Client: What surface does this nanobody cover on its target, a C1q domain-containing protein from Phytophthora?

Consultant: A patch of strands and loops, mixing hydrophobic side chains with lysines. All structures and binding effects here are computed predictions, not laboratory measurements.

Client: Here is the target: MAYTFDLDPVSAERIEELESKLRDQQNEVTRMSRVESKLQEELTRLKAELEAAQVVSFIQLEATGANGLSWLCWKGTESDDFKVTGANSVVKVRRPGVYRVVAFVSCLSSNYRHTVDLLKKGISIQSAWCNNARGHYTTTPLGLTTRLLAGDVLSVKCHATTSGTSYLSIERLGN

And the starting nanobody, numbered sequentially rather than by an antibody scheme: QVQLQESGGGLVQAGGSLRLSCAASGNTFRTDAYGWYRQAPGKEREFVAAIDNDGKTGYADSVKGRFTISRDNAKNTVYLQMNSLKPEDTAVYYCASYLGDYWGQGTQVTVSS

Computed backbone of the complex, before any changes:
Amino acid sequence: MAYTFDLDPVSAERIEELESKLRDQQNEVTRMSRVESKLQEELTRLKAELEAAQVVSFIQLEATGANGLSWLCWKGTESDDFKVTGANSVVKVRRPGVYRVVAFVSCLSSNYRHTVDLLKKGISIQSAWCNNARGHYTTTPLGLTTRLLAGDVLSVKCHATTSGTSYLSIERLGN
Amino acid sequence: QVQLQESGGGLVQAGGSLRLSCAASGNTFRTDAYGWYRQAPGKEREFVAAIDNDGKTGYADSVKGRFTISRDNAKNTVYLQMNSLKPEDTAVYYCASYLGDYWGQGTQVTVSS
Repeated sequence: MAYTFDLDPVSAERIEELESKLRDQQNEVTRMSRVESKLQEELTRLKAELEAAQVVSFIQLEATGANGLSWLCWKGTESDDFKVTGANSVVKVRRPGVYRVVAFVSCLSSNYRHTVDLLKKGISIQSAWCNNARGHYTTTPLGLTTRLLAGDVLSVKCHATTSGTSYLSIERLGN
Repeated sequence: QVQLQESGGGLVQAGGSLRLSCAASGNTFRTDAYGWYRQAPGKEREFVAAIDNDGKTGYADSVKGRFTISRDNAKNTVYLQMNSLKPEDTAVYYCASYLGDYWGQGTQVTVSS
């Protein structure tokens, strides 16, 4: 006995409805897969950007003199992350982040109120006394950890006569 | 961004005077420091005078007592008054922003004997 493949009209209509829903679900899975692929690409890109943002870099500079505003004039090797500018009196950072700044300023003080100042954008963010009542050489340390923005500039002002070699180290610790 | 435009250069006889102007554009004039530099033919650029945002000034020894640097924060302008000019003052004079890292194009000053 052969069975017919004819379905009653209600069953045939129900099968068509289920086939349409399956097709819609398959299309949705396809769309979701494409979204997932794009999100994975974005995650990969963001991970690479995060690693680049965490690059540690530094510069070490020396000064044997100052300009007419008593700002130390730096010499040393520039890098991709640090530029010496302002007629060698200013160090510009190119990356935002947290920085350690250390200076040893060599000076000869004849006034007990002389200071050495670390300037950020021309404004003192740390001062230290450069006192020597006998006019002998002294080395005055400055040091802090601070957040800098891209394009921020640092300078060091010595109110006493500079003498000998001063040192500046700037290290990017991370974002 | 900051731009610097010098003016006021020219030819003058020894003993004469000139006033150079440096007009700065941008919003950062009041917090910056400015300097005048000069370069004679065949020589390196040399410092002449500087002024900080508080009006403190500094001069090269060769120009002390003859040159005066000043600033006008309302006009965003730095001036160099040059008196008792000598032939050795002949140079191109440049204005520079210390924190902004900008230089002007320069203005020629020629002092004839």

What if we swap its Asp52 to Ile and Leu99 to Ser?

Consultant: Asp52 lies against target Leu69 and forms a salt bridge with Lys157. Leu99, in CDR3, rests on target Trp71, Lys121 and Val153. Predicted affinity is far lower, with no reliable pose. Losing the charge pair or the hydrophobic cover could be responsible. The start remains our baseline.

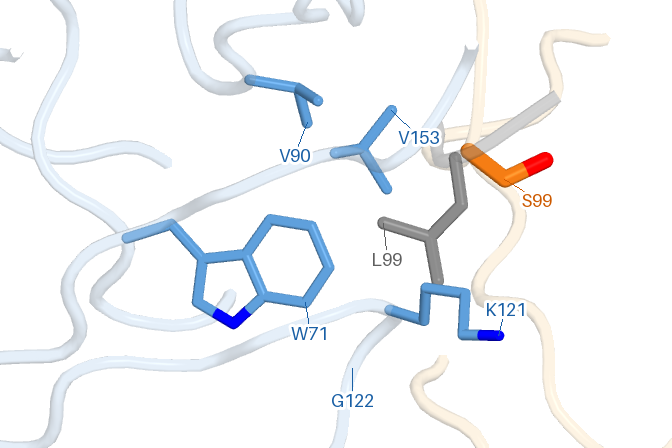
Leu99 to Ser, overlaid on the earlier pose near Trp71, Lys121 and Val153, with the old side chain gray, the new orange and target residues blue. These views use one predicted model apiece and draw its polar contacts as dashes; the discussion ignores those that don't recur across predictions.

Client: How about Thr31 to Asn and Leu99 to Tyr?

Consultant: Thr31, in CDR1, grazes target Lys121, and Leu99 sits as before. The pair is predicted to improve binding and becomes the baseline. Asn31 settles against Lys121. Tyr99 keeps leucine's contacts, adds target Val90, and hydrogen-bonds to Gly122's backbone and, through its own backbone, to Lys92. Binder Tyr98 gains hydrogen bonds with target Thr85 and Gly86, though Asp52's salt bridge goes. A ring with a polar tip plausibly suits this mixed patch, but the swaps share the credit.

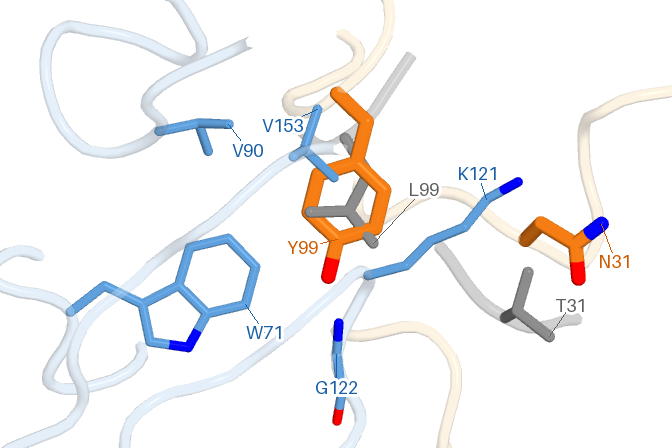
Leu99 to Tyr and Thr31 to Asn, with target Trp71, Val90, Lys121, Gly122 and Val153.

Client: Ile51 to Gln and Thr57 to Ile?

Consultant: Both CDR2 residues only brush target Leu69. This variant is expected to reduce affinity and is dropped. The replacements make little contact either. Asp52's salt bridge returns, but Asn31 leaves Lys121 and Tyr98 loses its hydrogen bonds, which may matter more.

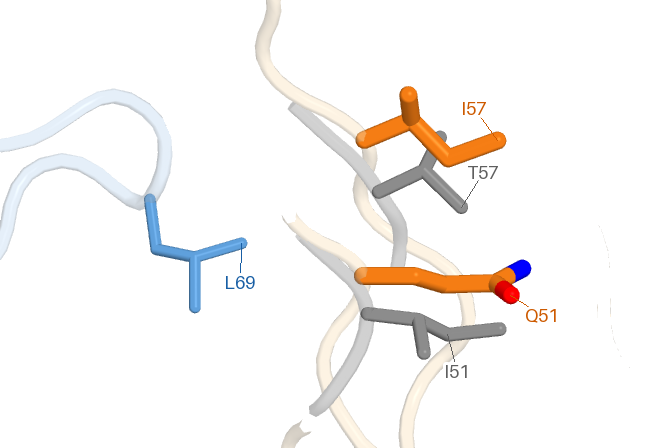
Thr57 to Ile and Ile51 to Gln, near target Leu69.

Client: Asp54 to Asn and Gly100 to Ala?

Consultant: Asp54, in CDR2, has no steady partner, while Gly100, in CDR3, skims target Lys92. Predicted affinity is higher, so both carry forward. Asn54 just reaches target Gly122, Ala100 still skims Lys92, and Tyr98 leaves Leu69. These contacts don't explain the gain, though alanine might stiffen the loop.

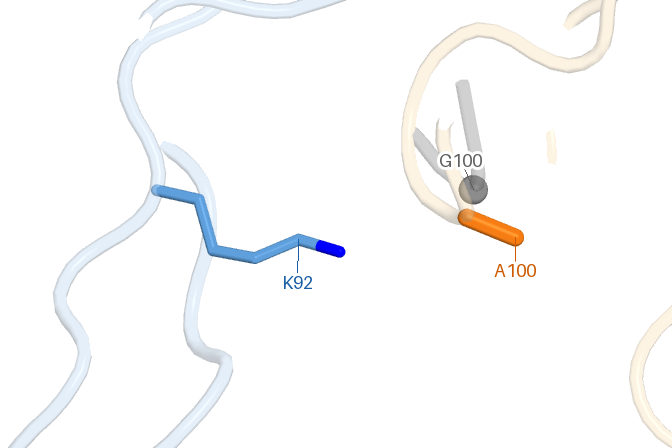
Gly100 to Ala, beside target Lys92.

Client: Tyr98 to Leu and Asp101 to Tyr?

Consultant: In CDR3, Tyr98 lies on target Trp71 and Gly86, its backbone hydrogen-bonding to Thr85 and Gly86. Asp101 touches Thr85 and pairs with target Lys83. The swaps are predicted to impair binding severely, leaving no dependable pose. Tyrosine cannot replace that charge pairing, but either swap could be responsible.

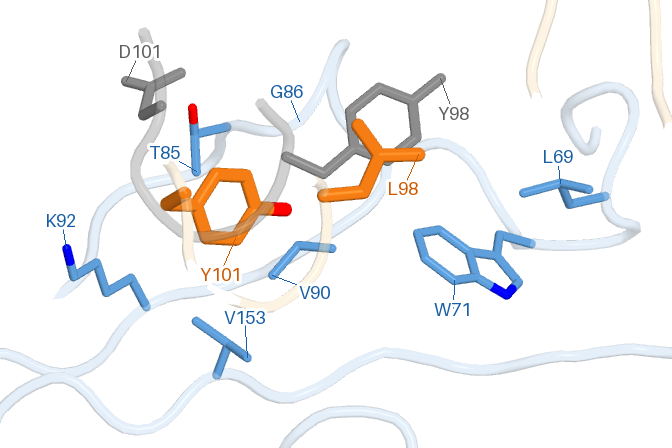
Tyr98 to Leu and Asp101 to Tyr, with target residues including Trp71, Thr85 and Gly86.

Client: Gly58 to Gln and Tyr98 to Trp?

Consultant: Gly58, in CDR2, lightly meets target Gly68 and Leu69, and Tyr98 lies between Trp71 and Gly86. This is predicted to be very harmful, and the docking becomes uncertain. Both swaps add bulk, possibly more than fits.

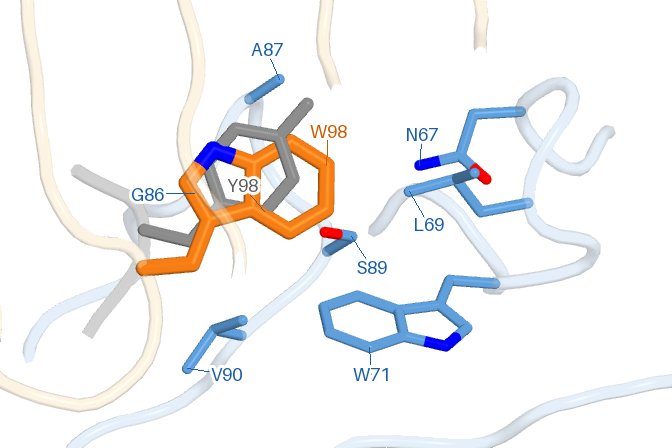
Tyr98 to Trp, near target Leu69, Trp71, Gly86 and Val90.

Client: Ile51 to Tyr and Tyr98 to Ile?

Consultant: Ile51 grazes target Leu69, while Tyr98 has its Trp71, Thr85 and Gly86 contacts. The pair is predicted to be harmless, though no better, so the baseline stays. Tyr51 finds no steady partner. Ile98 loses the hydrogen bonds but nestles against target Trp71 and Val90. Binder framework residues Tyr37 and Phe47 gain contacts and Asp52 regains its salt bridge, perhaps compensating. Evidently position 98 need not be aromatic.

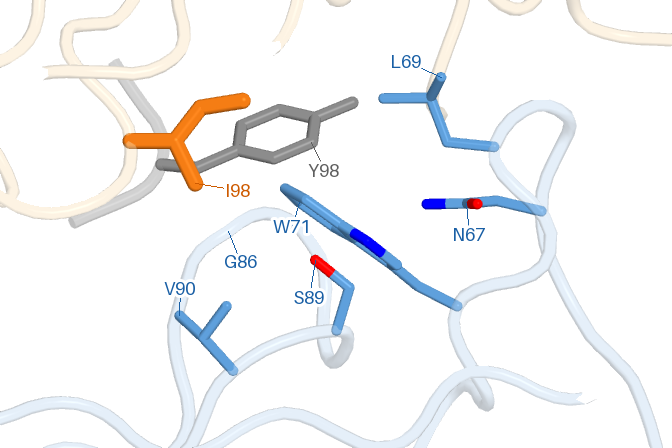
Tyr98 to Ile, near target Trp71, Gly86 and Val90.

Client: Asn53 to Tyr and Tyr98 to Ser?

Consultant: Asn53, in CDR2, hydrogen-bonds to the backbone of target Lys121, and Tyr98 covers Trp71. Predicted affinity is much lower, without a trustworthy pose. Serine may cover too little, or Tyr53 may break the hydrogen bond.

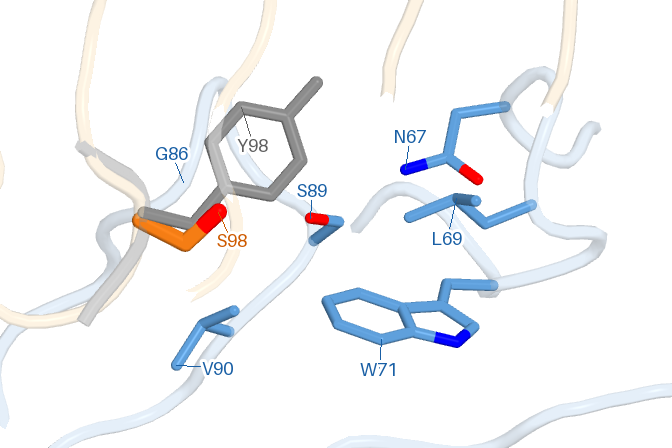
Tyr98 to Ser, overlaid on the earlier pose near target Trp71, Gly86 and Val90.

Client: Asn53 to Gln and Asp101 to Trp?

Consultant: The originals hold target Lys121's backbone and Lys83's charge, respectively. Replacing them is expected to reduce affinity sharply, and no clear pose emerges. Glutamine may be too long for the hydrogen bond, and tryptophan cannot form a salt bridge.

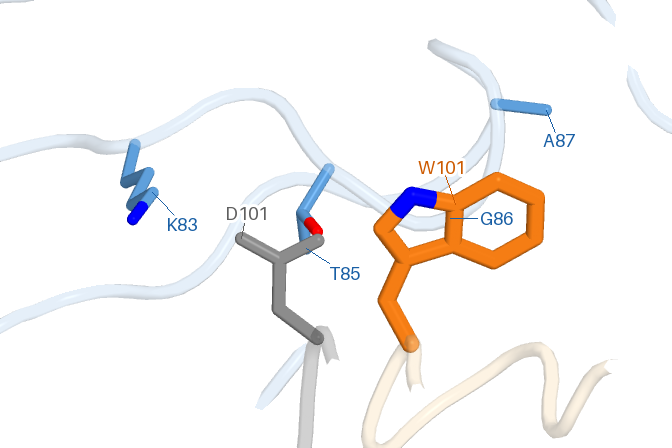
Asp101 to Trp, beside target Lys83, Thr85, Gly86 and Ala87.

Client: Arg30 to Ser and Gly55 to Asp?

Consultant: Neither Arg30, in CDR1, nor Gly55, in CDR2, steadily touches the target. The variant is predicted to be helpful and becomes the baseline. The new residues stay clear too, but binder Lys56 no longer sits close to the like-charged target Lys157. A more negative binder may suit this lysine-rich surface, though that is inference.

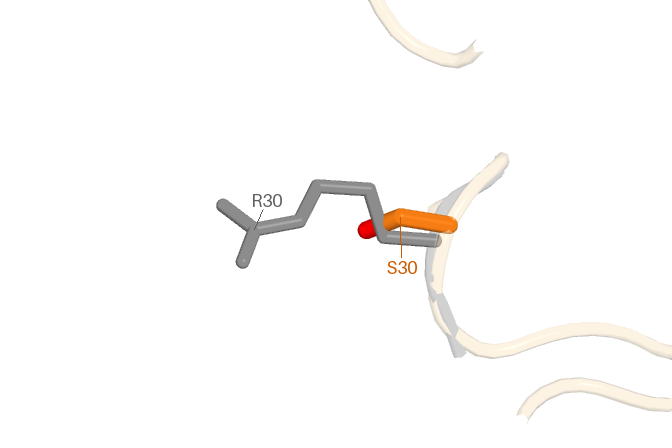
Arg30 to Ser, with no target residue close enough to draw.

Client: Tyr59 to His and Tyr98 to Gly?

Consultant: Tyr59, in CDR2, brushes target Gly68, and Tyr98 still lies on Trp71 and Gly86. This is predicted to impair binding greatly, with no settled pose. Glycine would leave a gap and loosen the loop, although His59 may contribute.

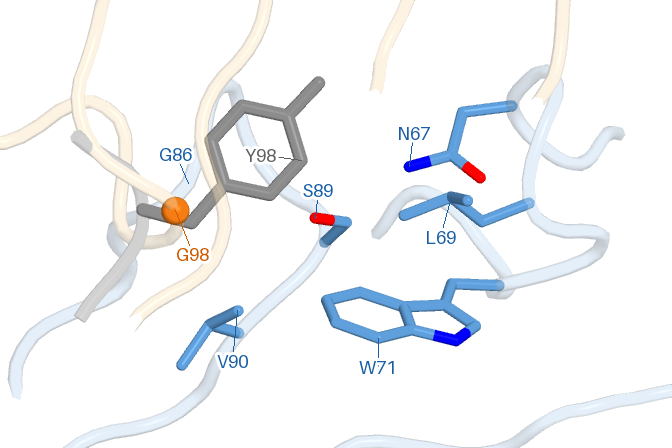
Tyr98 to Gly, overlaid on the earlier pose near target Trp71, Gly86 and Val90.

Client: Gly58 to Gln again, now with Tyr98 to Arg?

Consultant: Gly58 skims target Gly68 and Leu69, and Tyr98 sits as before. Predicted affinity is far lower and the pose unreliable. Arginine would bring charge to a hydrophobic spot, but Gln58 could account for both this result and the one with Trp98.

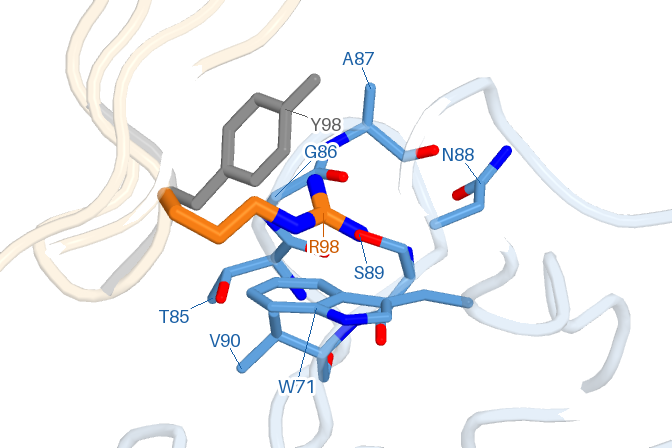
Tyr98 to Arg, overlaid on the earlier pose near target Trp71, Thr85, Gly86 and Val90.

Client: Asn53 to Gln with Asp101 to Tyr?

Consultant: Asn53 bonds to target Lys121's backbone, and Asp101 pairs with Lys83. The combination is predicted to be very harmful, again without a convincing pose. Every variant changing either residue fares poorly, which suggests these polar links matter, though neither is changed alone.

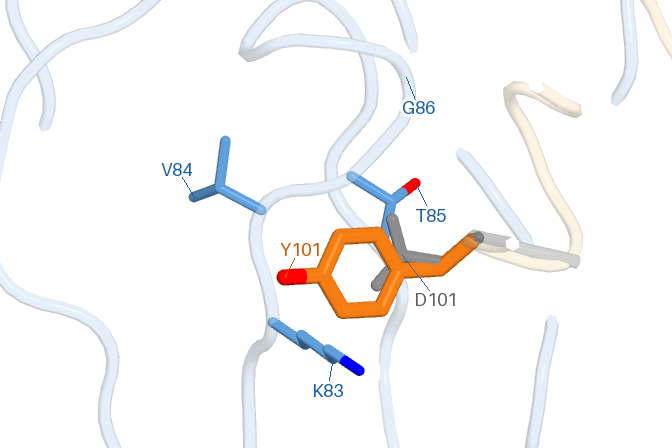
Asp101 to Tyr, overlaid on the earlier pose beside target Lys83, Thr85 and Gly86.

Client: Tyr99 to Val and Ala100 to Gln?

Consultant: Tyr99 spans target Trp71, Val90, Lys121 and Val153, with hydrogen bonds to Lys92 and Gly122. Ala100 grazes Lys92. The swaps are expected to reduce affinity greatly. Gln100 adds little, and Val99 retains only Lys121 and Val153. Binder Asn53 and Asn54 also lose hydrogen bonds to the target backbone. Valine is probably too short to span the patch.

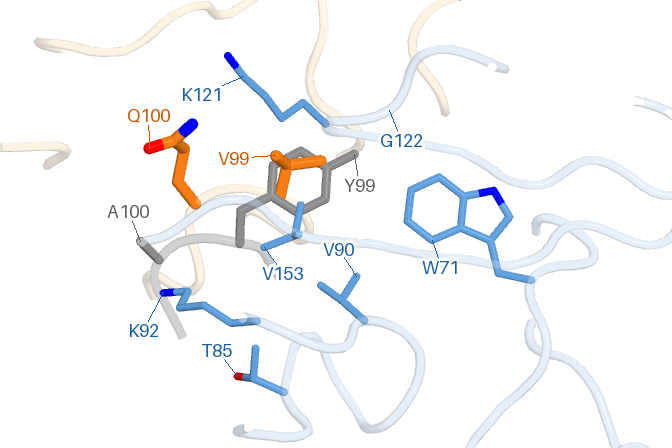
Tyr99 to Val and Ala100 to Gln, with target residues including Trp71, Val90, Lys92, Lys121 and Val153.

Client: Asn54 to Ser and Tyr99 to Arg?

Consultant: In this baseline, both hydrogen-bond to the backbone of target Gly122, and Tyr99 covers the patch around Trp71. The pair is predicted to impair binding badly, with no credible pose. Serine may fall short of Gly122, while nearby target lysines may repel arginine.

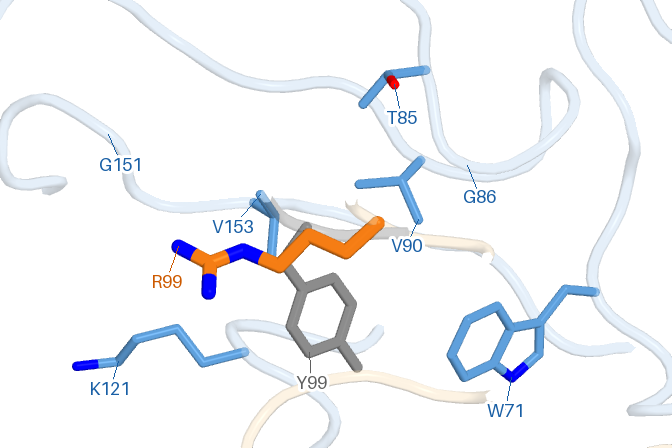
Tyr99 to Arg, near target Trp71, Val90, Lys121 and Val153.

Client: Which design is best overall?

Consultant: The one carrying Arg30 to Ser, Thr31 to Asn, Asp54 to Asn, Gly55 to Asp, Leu99 to Tyr and Gly100 to Ala. Its predicted affinity is far higher than the start's, and its modelled interface is confident.

Its sequence is: QVQLQESGGGLVQAGGSLRLSCAASGNTFSNDAYGWYRQAPGKEREFVAAIDNNDKTGYADSVKGRFTISRDNAKNTVYLQMNSLKPEDTAVYYCASYYADYWGQGTQVTVSS

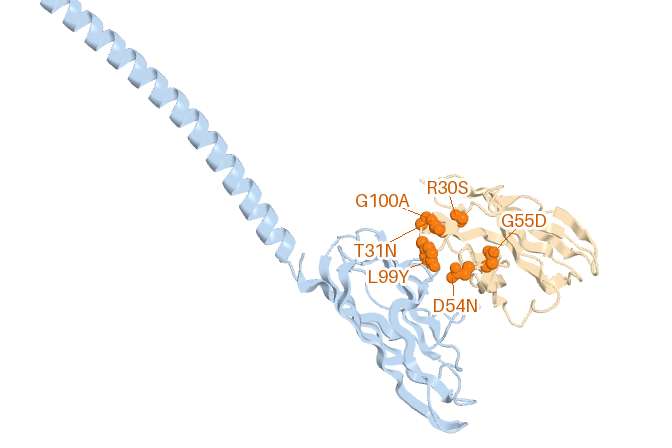
The final complex, with the target pale blue, the binder pale orange and side chains that differ from the start as orange spheres.

Client: So what does this target want from a binder?

Consultant: The predictions favor hydrophobic cover around target Trp71, ringed by polar links. On the binder, that means tyrosine at 99, tyrosine or possibly isoleucine at 98, aspartate at 101 facing target Lys83, and asparagines at 53 and 54 for the backbone of target Lys121 and Gly122. Binder Ala33, Tyr37, Phe47, Ala50 and Trp103 add packing, though none is varied, while Asp52's salt bridge appears dispensable.

With the caveat that every swap comes paired, the predictions argue against small or positively charged side chains at 98 and 99, leucine or tryptophan at 98, aromatics at 101, glutamine at 58 and longer side chains at 53.